Student: A lone phenylalanine, the only aromatic residue of the binding site, sits among the strands of our target, a polyhydroxyalkanoic acid system protein from Alphaproteobacteria.

The target sequence is: MRKPVVVTIPHQLGREEARRRLQDGMGQVRSQLSGVGATVEDRWTDDRLAFDVAVMAQTISGRVDVGDNEVRLEVDLPWMLAMLAEKITGKIARQGTLMLTKS

The starting minibinder, 76 residues long, is: SSEMEELMRKMSKAVDKAFDRATRILDRIVNGEDDGDDDDDEDDDGLDPDTKKIIDAVMKILVFIVAAILYFNLHN

How do they fit together?

Tutor: All structures and binding effects here are computed by a model, not measured. That phenylalanine, Phe51, belongs to a hydrophobic surface that receives Ile61, Leu62 and Ile65 from the binder's third helix. The binder's first helix runs alongside, against the target's stretch from Met80 to Gln95.

Student: What does K53Y do in the binder's third helix?

Tutor: It ranks lower than the start and is dropped. Lys53 rests against the target's Met56. Tyrosine keeps that contact, reaches the target's Val55 and hydrogen-bonds to the backbone of its Val36. Elsewhere, though, binder Ile29 and Lys60 lose their packing against target Gln28 and Gln32. Accommodating the ring may cost more than its new contacts return.

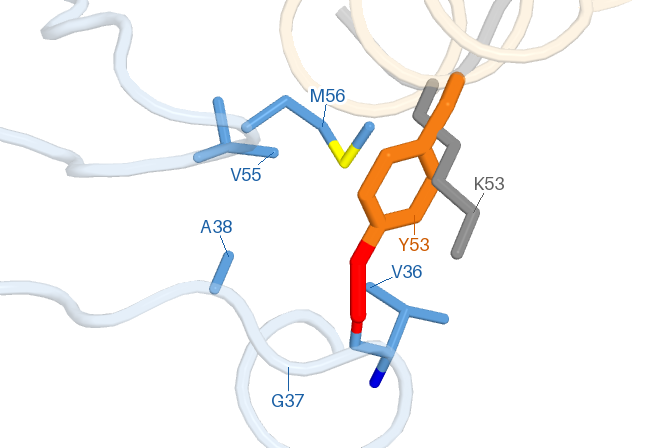
The K53Y site, with the old side chain in gray, the new one in orange and target residues, including Val36, Val55 and Met56, in blue. Here and below, any dashes link polar atoms that lie close in one sampled model; the text goes by what most predictions agree on, which may be fewer bonds.

Student: And D16Y, in the first helix?

Tutor: This mutant is predicted to bind far worse, so Asp16 stays. The aspartate forms salt bridges with the target's Lys87 and Lys91, whereas the tyrosine cannot be placed reliably. A neutral ring offers those lysines no countercharge, which is a likely reason for the large drop.

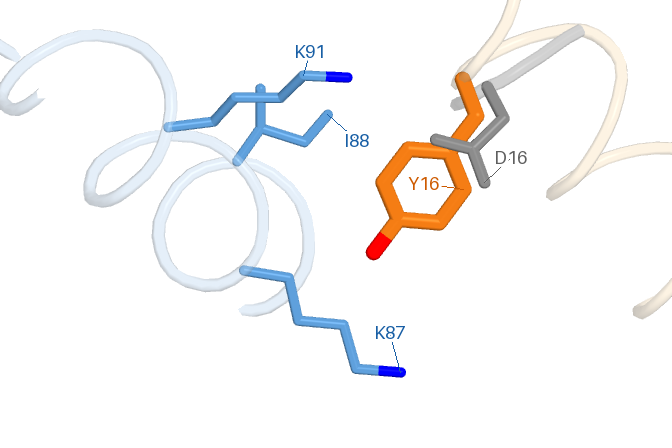
D16Y beside the target's Lys87, Ile88 and Lys91.

Student: How does F72P fare, in the loop after the third helix?

Tutor: It outperforms the start in silico and becomes the best design so far. Proline lies against the target's Arg21, as phenylalanine does. The gains come elsewhere: binder Val15, Thr23 and Ile65 now meet target Lys91, Gln95 and Val29, respectively. Proline restricts the backbone, so it may help settle the whole binder, though that is an inference.

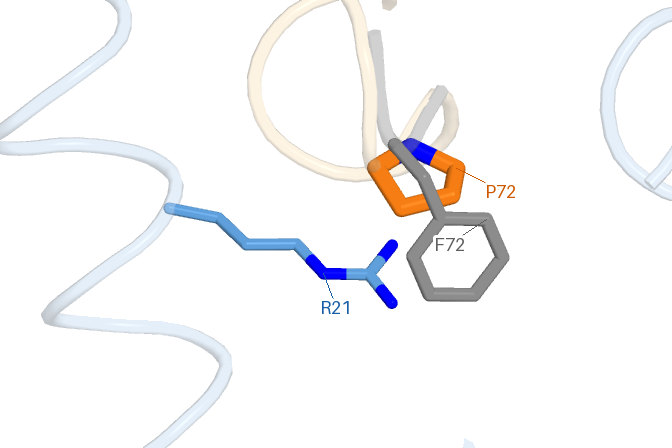
F72P next to the target's Arg21.

Student: With Pro72 carried forward, what about I29V in the first helix?

Tutor: The rank is about the same, and Ile29 stays. Either side chain touches the target's Gln28, so the extra carbon of isoleucine seems dispensable. Binder Phe64 and Ile65 lose contact with target Val29 and Val64 at no evident cost.

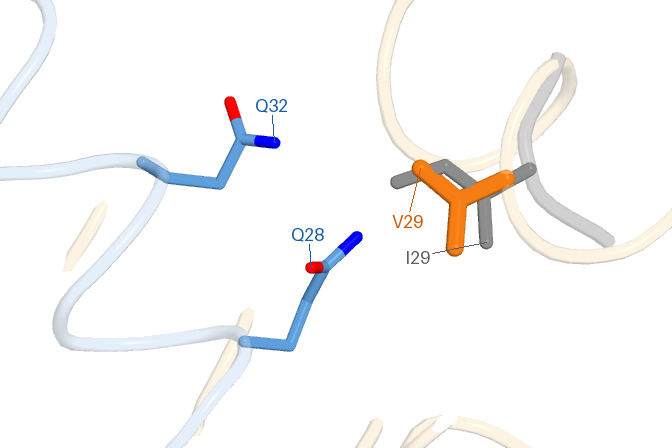
I29V with the target's Gln28 and Gln32.

Student: What happens with D50Q, early in the third helix?

Tutor: It is predicted to be harmless, but brings no gain and is not kept. Glutamine preserves the aspartate's contact with target Met56 and adds a hydrogen bond to that residue's backbone. Such a bond may do little more than replace one with water.

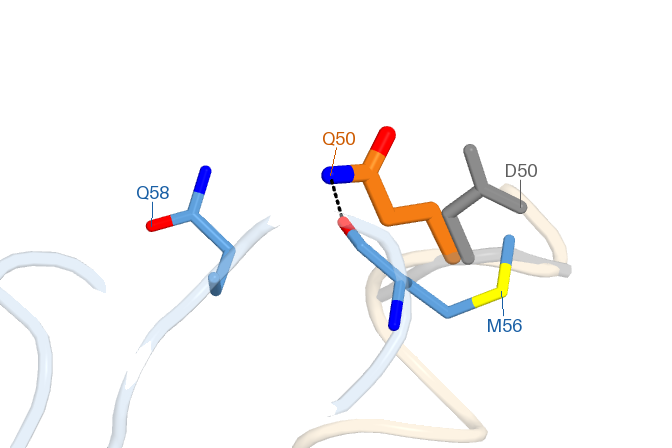
D50Q near the target's Met56 and Gln58.

Student: And its neighbor, P49E?

Tutor: That ranks level with the best design so far, which stands. Neither proline nor glutamate holds a lasting contact with the target, so the new charge apparently has nothing to act on.

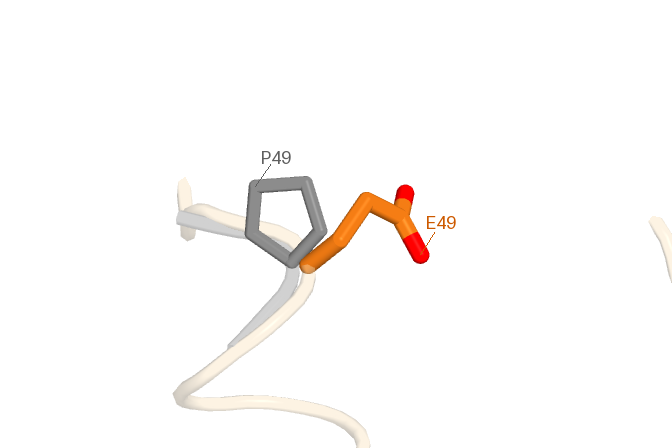
P49E, with no target residue near enough to be shown.

Student: What comes of L70A, at the far end of that helix?

Tutor: Predicted binding hardly changes, and Leu70 remains. Leucine nestles among the target's Ile9, Gly96, Met99 and Leu100. Alanine keeps Met99 and Leu100 and has backbone hydrogen bonds with target Arg21 and Ser103. These may offset the lost packing, which includes that of binder Val15 and Thr23 against target Lys91 and Gln95.

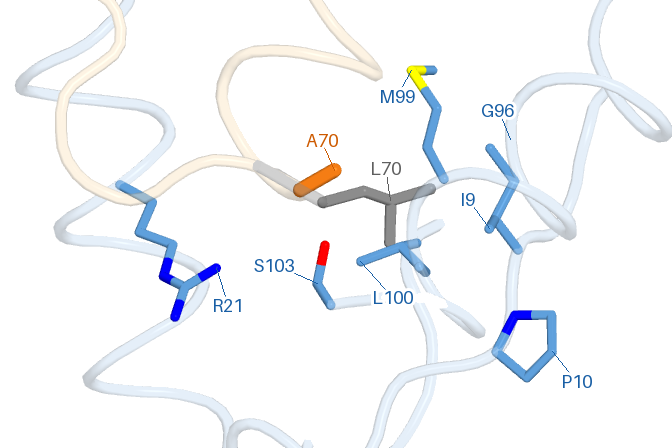
L70A amid the target's Ile9, Arg21, Gly96, Met99, Leu100 and Ser103.

Student: How about L26Y, in the first helix?

Tutor: This mutation is predicted to be harmful and is discarded. Leu26 only grazes the target's Gln95 and Met99, and tyrosine finds no stable partner. Other contacts shift: binder Val15 and Thr23 let go of target Lys91 and Gln95, while binder Ala57 trades target Val55 for Leu33. The larger ring may disturb how the helices sit, but the contacts give no clear cause.

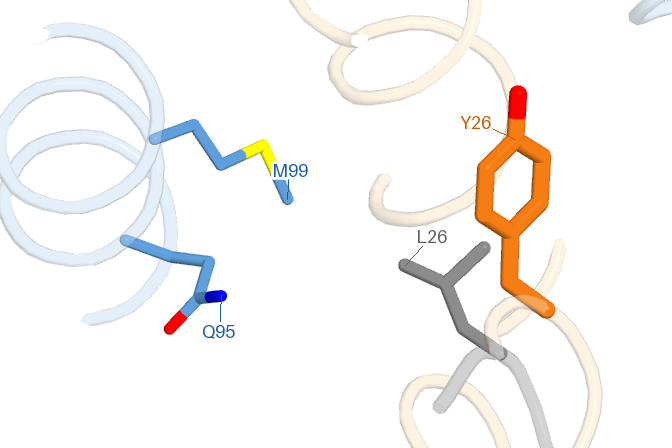
L26Y with the target's Gln95 and Met99.

Student: Back at binder position 70, what does L70K do?

Tutor: It ranks about the same and is not adopted. Lysine retains the leucine's contacts with target Ile9 and Gly96, gives up Met99 and Leu100, and has a backbone hydrogen bond with Arg21. Since alanine and lysine are both tolerated, this position seems not to depend on a large hydrophobic side chain.

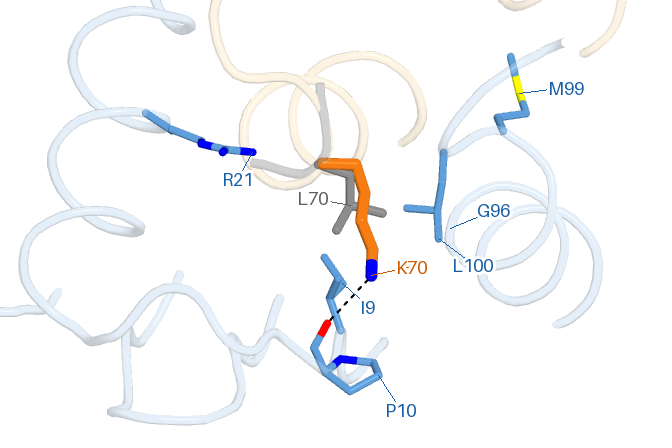
L70K among the target's Ile9, Arg21, Gly96, Met99 and Leu100.

Student: And K60R, midway along the third helix?

Tutor: The prediction is essentially unchanged, so Lys60 stays. Both residues hydrogen-bond to the backbone of target Gln32 and lean on Gln32 and Val36. One long, positive side chain appears to stand in for the other, and a new contact between binder Asp56 and target Val36 brings no visible benefit.

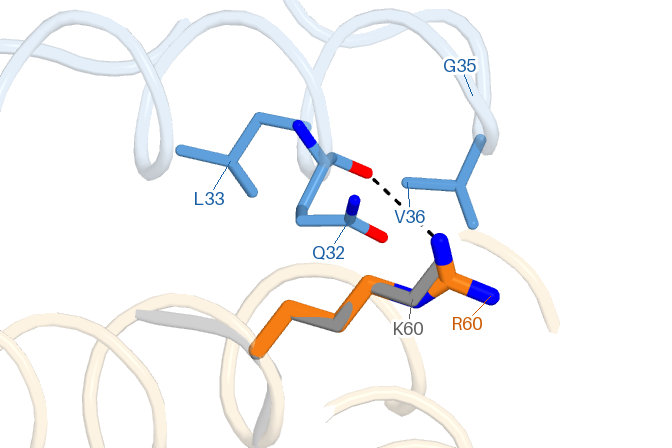
K60R beside the target's Gln32, Leu33 and Val36.

Student: What about A67G, further along?

Tutor: It comes out neutral in silico and is left aside. Alanine's methyl group touches the target's Met99, which glycine scarcely reaches, and binder Val15 loses target Lys91. Glycine also tends to loosen helices, but no penalty shows here.

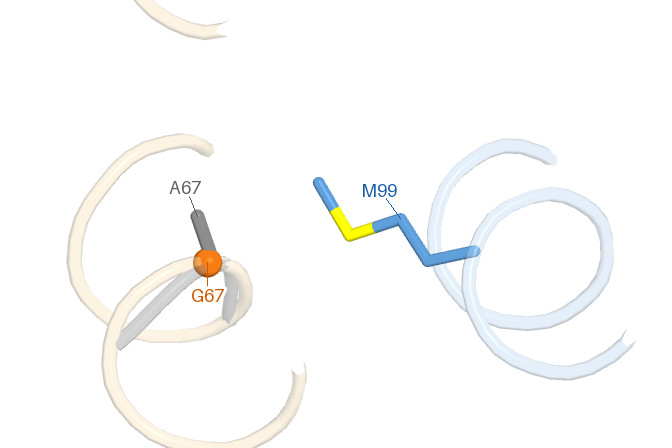
A67G next to the target's Met99.

Student: How does Y71S do, in the loop that follows?

Tutor: This mutant ranks alongside the best design so far without replacing it. Tyrosine lies against the target's Met99, while serine merely brushes Met99 and Arg21. Some packing elsewhere goes too, including binder Val66 against target Met99, yet the ring seems to be optional.

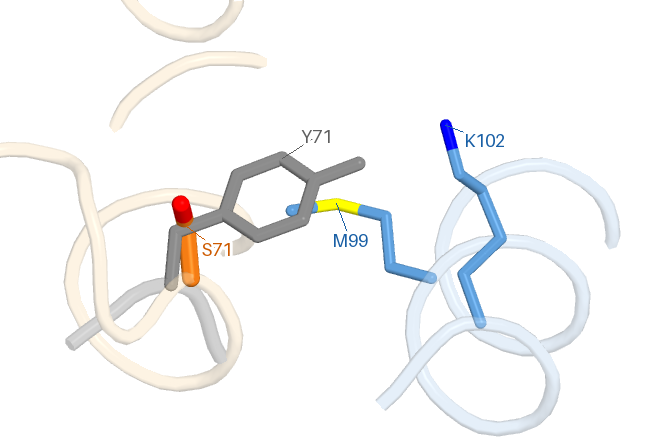
Y71S near the target's Met99 and Lys102.

Student: And F64Y, in the third helix?

Tutor: It is predicted to bind about equally well, and Phe64 is retained. Either ring covers the target's Gln28, Val29 and Gln32, suggesting that the added hydroxyl matters little. Binder Lys60 gains a hydrogen bond to target Gln32, while binder Ile65 loses target Val29.

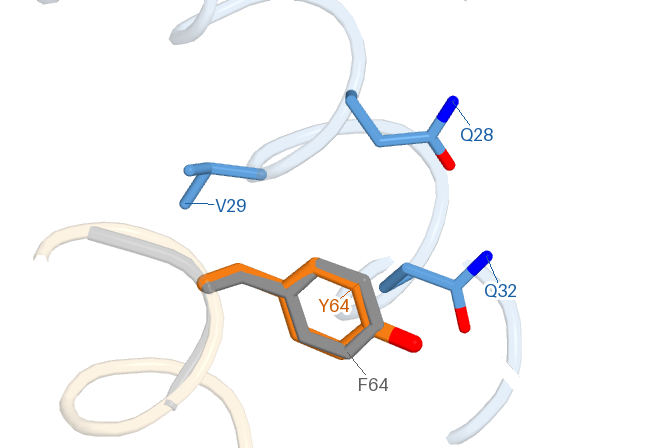
F64Y with the target's Gln28, Val29 and Gln32.

Student: What does N31H do, late in the first helix?

Tutor: The ranking barely moves, so Asn31 stays. Asparagine only skims the target's Lys102, and histidine has no persistent contact. This position probably lies too far toward the rim to count for much.

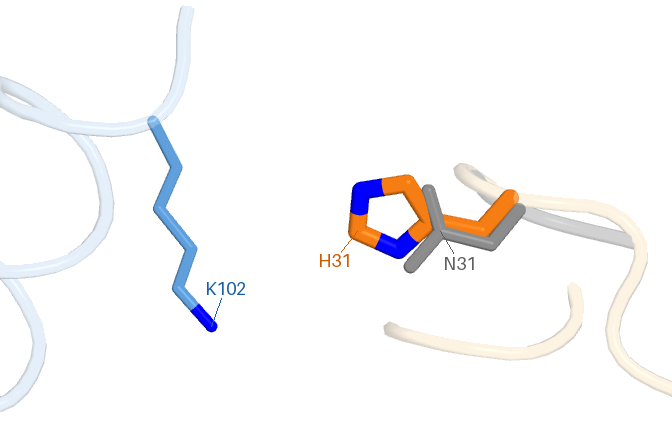
N31H and the target's Lys102.

Student: What about T23V, in the same helix?

Tutor: It is predicted to be helpful, and joins Pro72 in the best design so far. Both threonine and valine rest on the target's Gln95. Valine has a similar shape, with a methyl in place of the hydroxyl, which may better suit the nonpolar stem of that glutamine. Binder Leu26, Val66 and Tyr71 gain contacts with target Met99, Ile92 and Ser103, respectively, while binder Leu62, Ile65 and Val66 lose target Leu73, Val64 and Met99. The benefit may therefore also reflect a wider adjustment in fit.

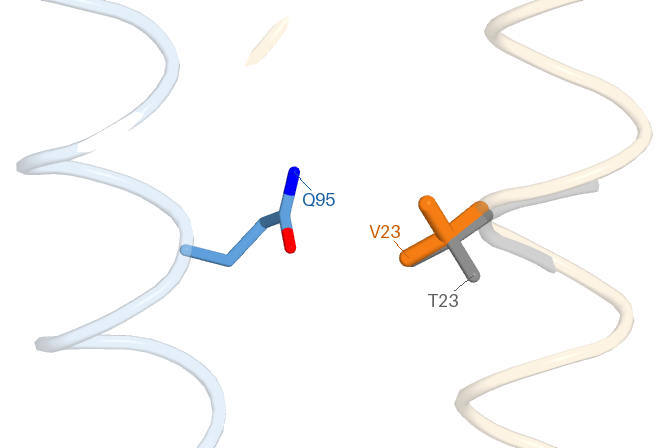
T23V beside the target's Gln95.

Student: On that background, how does T51V fare in the third helix?

Tutor: It ranks about the same and is not carried forward. Valine turns the threonine's glancing contact with target Met80 into proper packing. That is a reasonable hydrophobic match, but the value of this substitution evidently depends on where it sits.

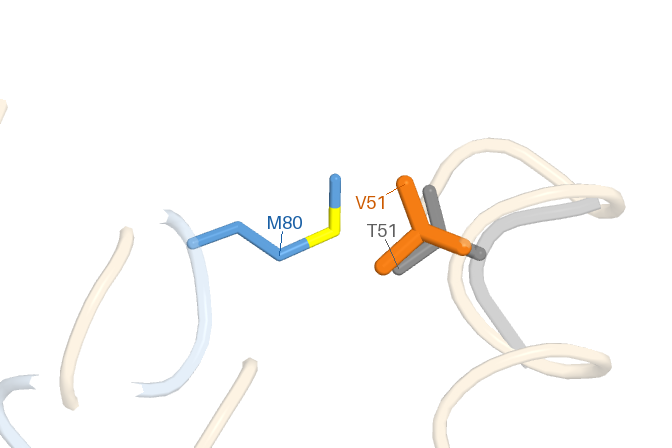
T51V next to the target's Met80.

Student: And I65V, in that helix too?

Tutor: The mutation is predicted to be harmless, with no advantage, so Ile65 remains. Isoleucine reaches the target's Val29, Phe51 and Leu73, and the shorter valine gives up only Phe51. The remaining hydrophobic contact seems sufficient.

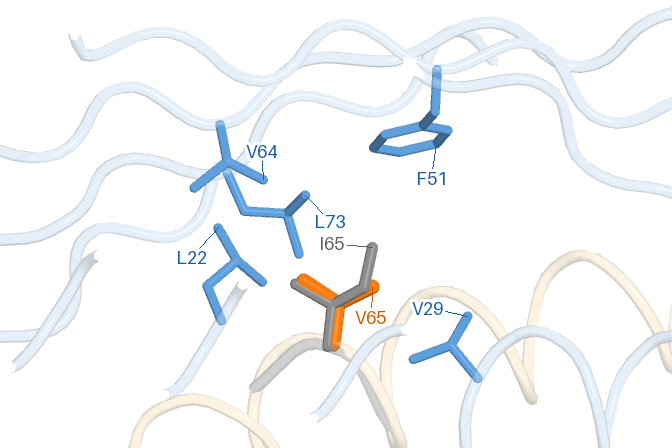
I65V among the target's Val29, Phe51 and Leu73.

Student: What happens with A68L, a turn further on?

Tutor: Predicted binding holds steady, and Ala68 is kept. Alanine sits over the target's Gly25, and leucine extends to its Leu22 as well. Binder Ile69 gains target Ile9, but binder Val15 and Asp16 lose packing against target Lys91, as does binder Phe64 against target Val29. The gains and losses may cancel.

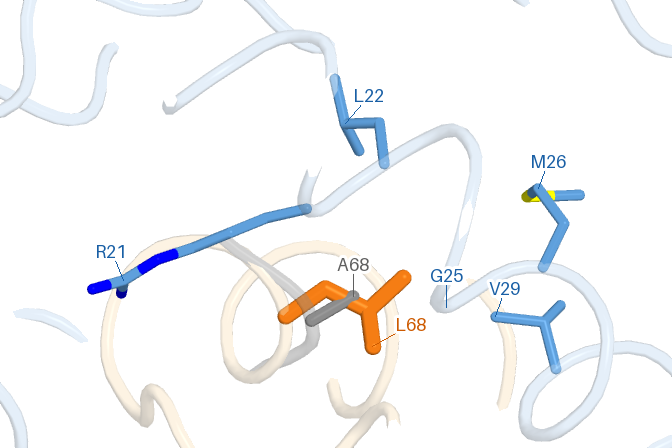
A68L near the target's Leu22, Gly25 and Val29.

Student: Returning to binder position 53, what about K53R?

Tutor: It ranks neither clearly higher nor lower, so Lys53 stays. Arginine keeps the lysine's contact with target Met56 and adds Val36 and Val55, while binder Val15 loses target Lys91. Tyrosine reaches the same patch yet underperforms in silico, which suggests that flexibility or positive charge matters more here than added contact.

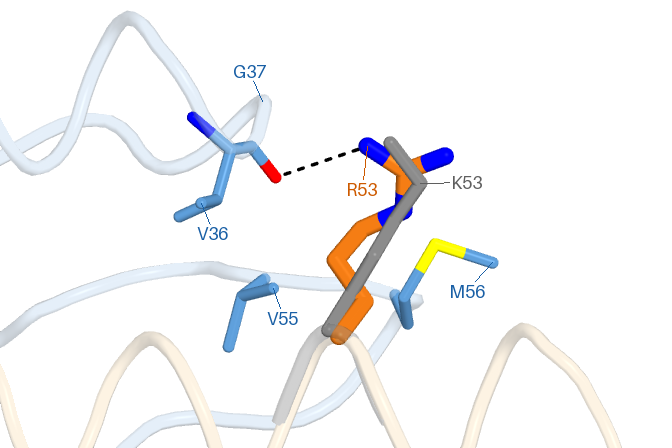
K53R with the target's Val36, Val55 and Met56.

Student: Which design comes out best overall?

Tutor: The one carrying F72P and T23V. It ranks far higher than the start, and its interface is modelled with confidence.

Its sequence is: SSEMEELMRKMSKAVDKAFDRAVRILDRIVNGEDDGDDDDDEDDDGLDPDTKKIIDAVMKILVFIVAAILYPNLHN

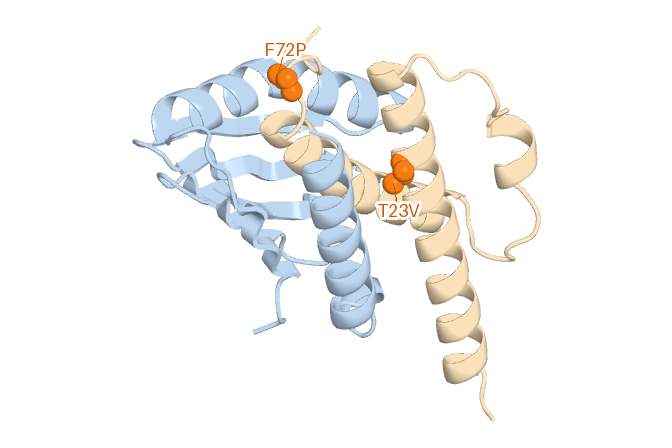
The whole final complex, with the target in pale blue, the binder in pale orange and the side chains changed by T23V and F72P as orange spheres.

Student: So what does this target want from a binder?

Tutor: The predictions favor a hydrophobic helix face laid against the target's strands, with binder Val58, Ile61, Leu62, Ile65, Val66 and Ile69 covering the surface around target Phe51, Ile60 and Leu73. That picture rests mainly on modelled contacts, since only position 65 is varied, and it also accepts valine. Alongside, binder Met8, Met11, Val15 and Phe19 supply nonpolar packing against the target's stretch from Met80 to Gln95.

The strongest signal is at binder position 16, where the predictions favor a negative aspartate facing target Lys87 and Lys91. They also prefer nonpolar valine to threonine at 23, against target Gln95, and proline to phenylalanine at 72, beside target Arg21. Position 53 suits a flexible, positive side chain, while 49, 50, 70 and 71 tolerate quite different chemistry.

They argue against tyrosine at binder positions 26 and 53, and above all at 16. An extra local contact is often no help, so the favored binder keeps its salt bridges and seats both interface helices well together.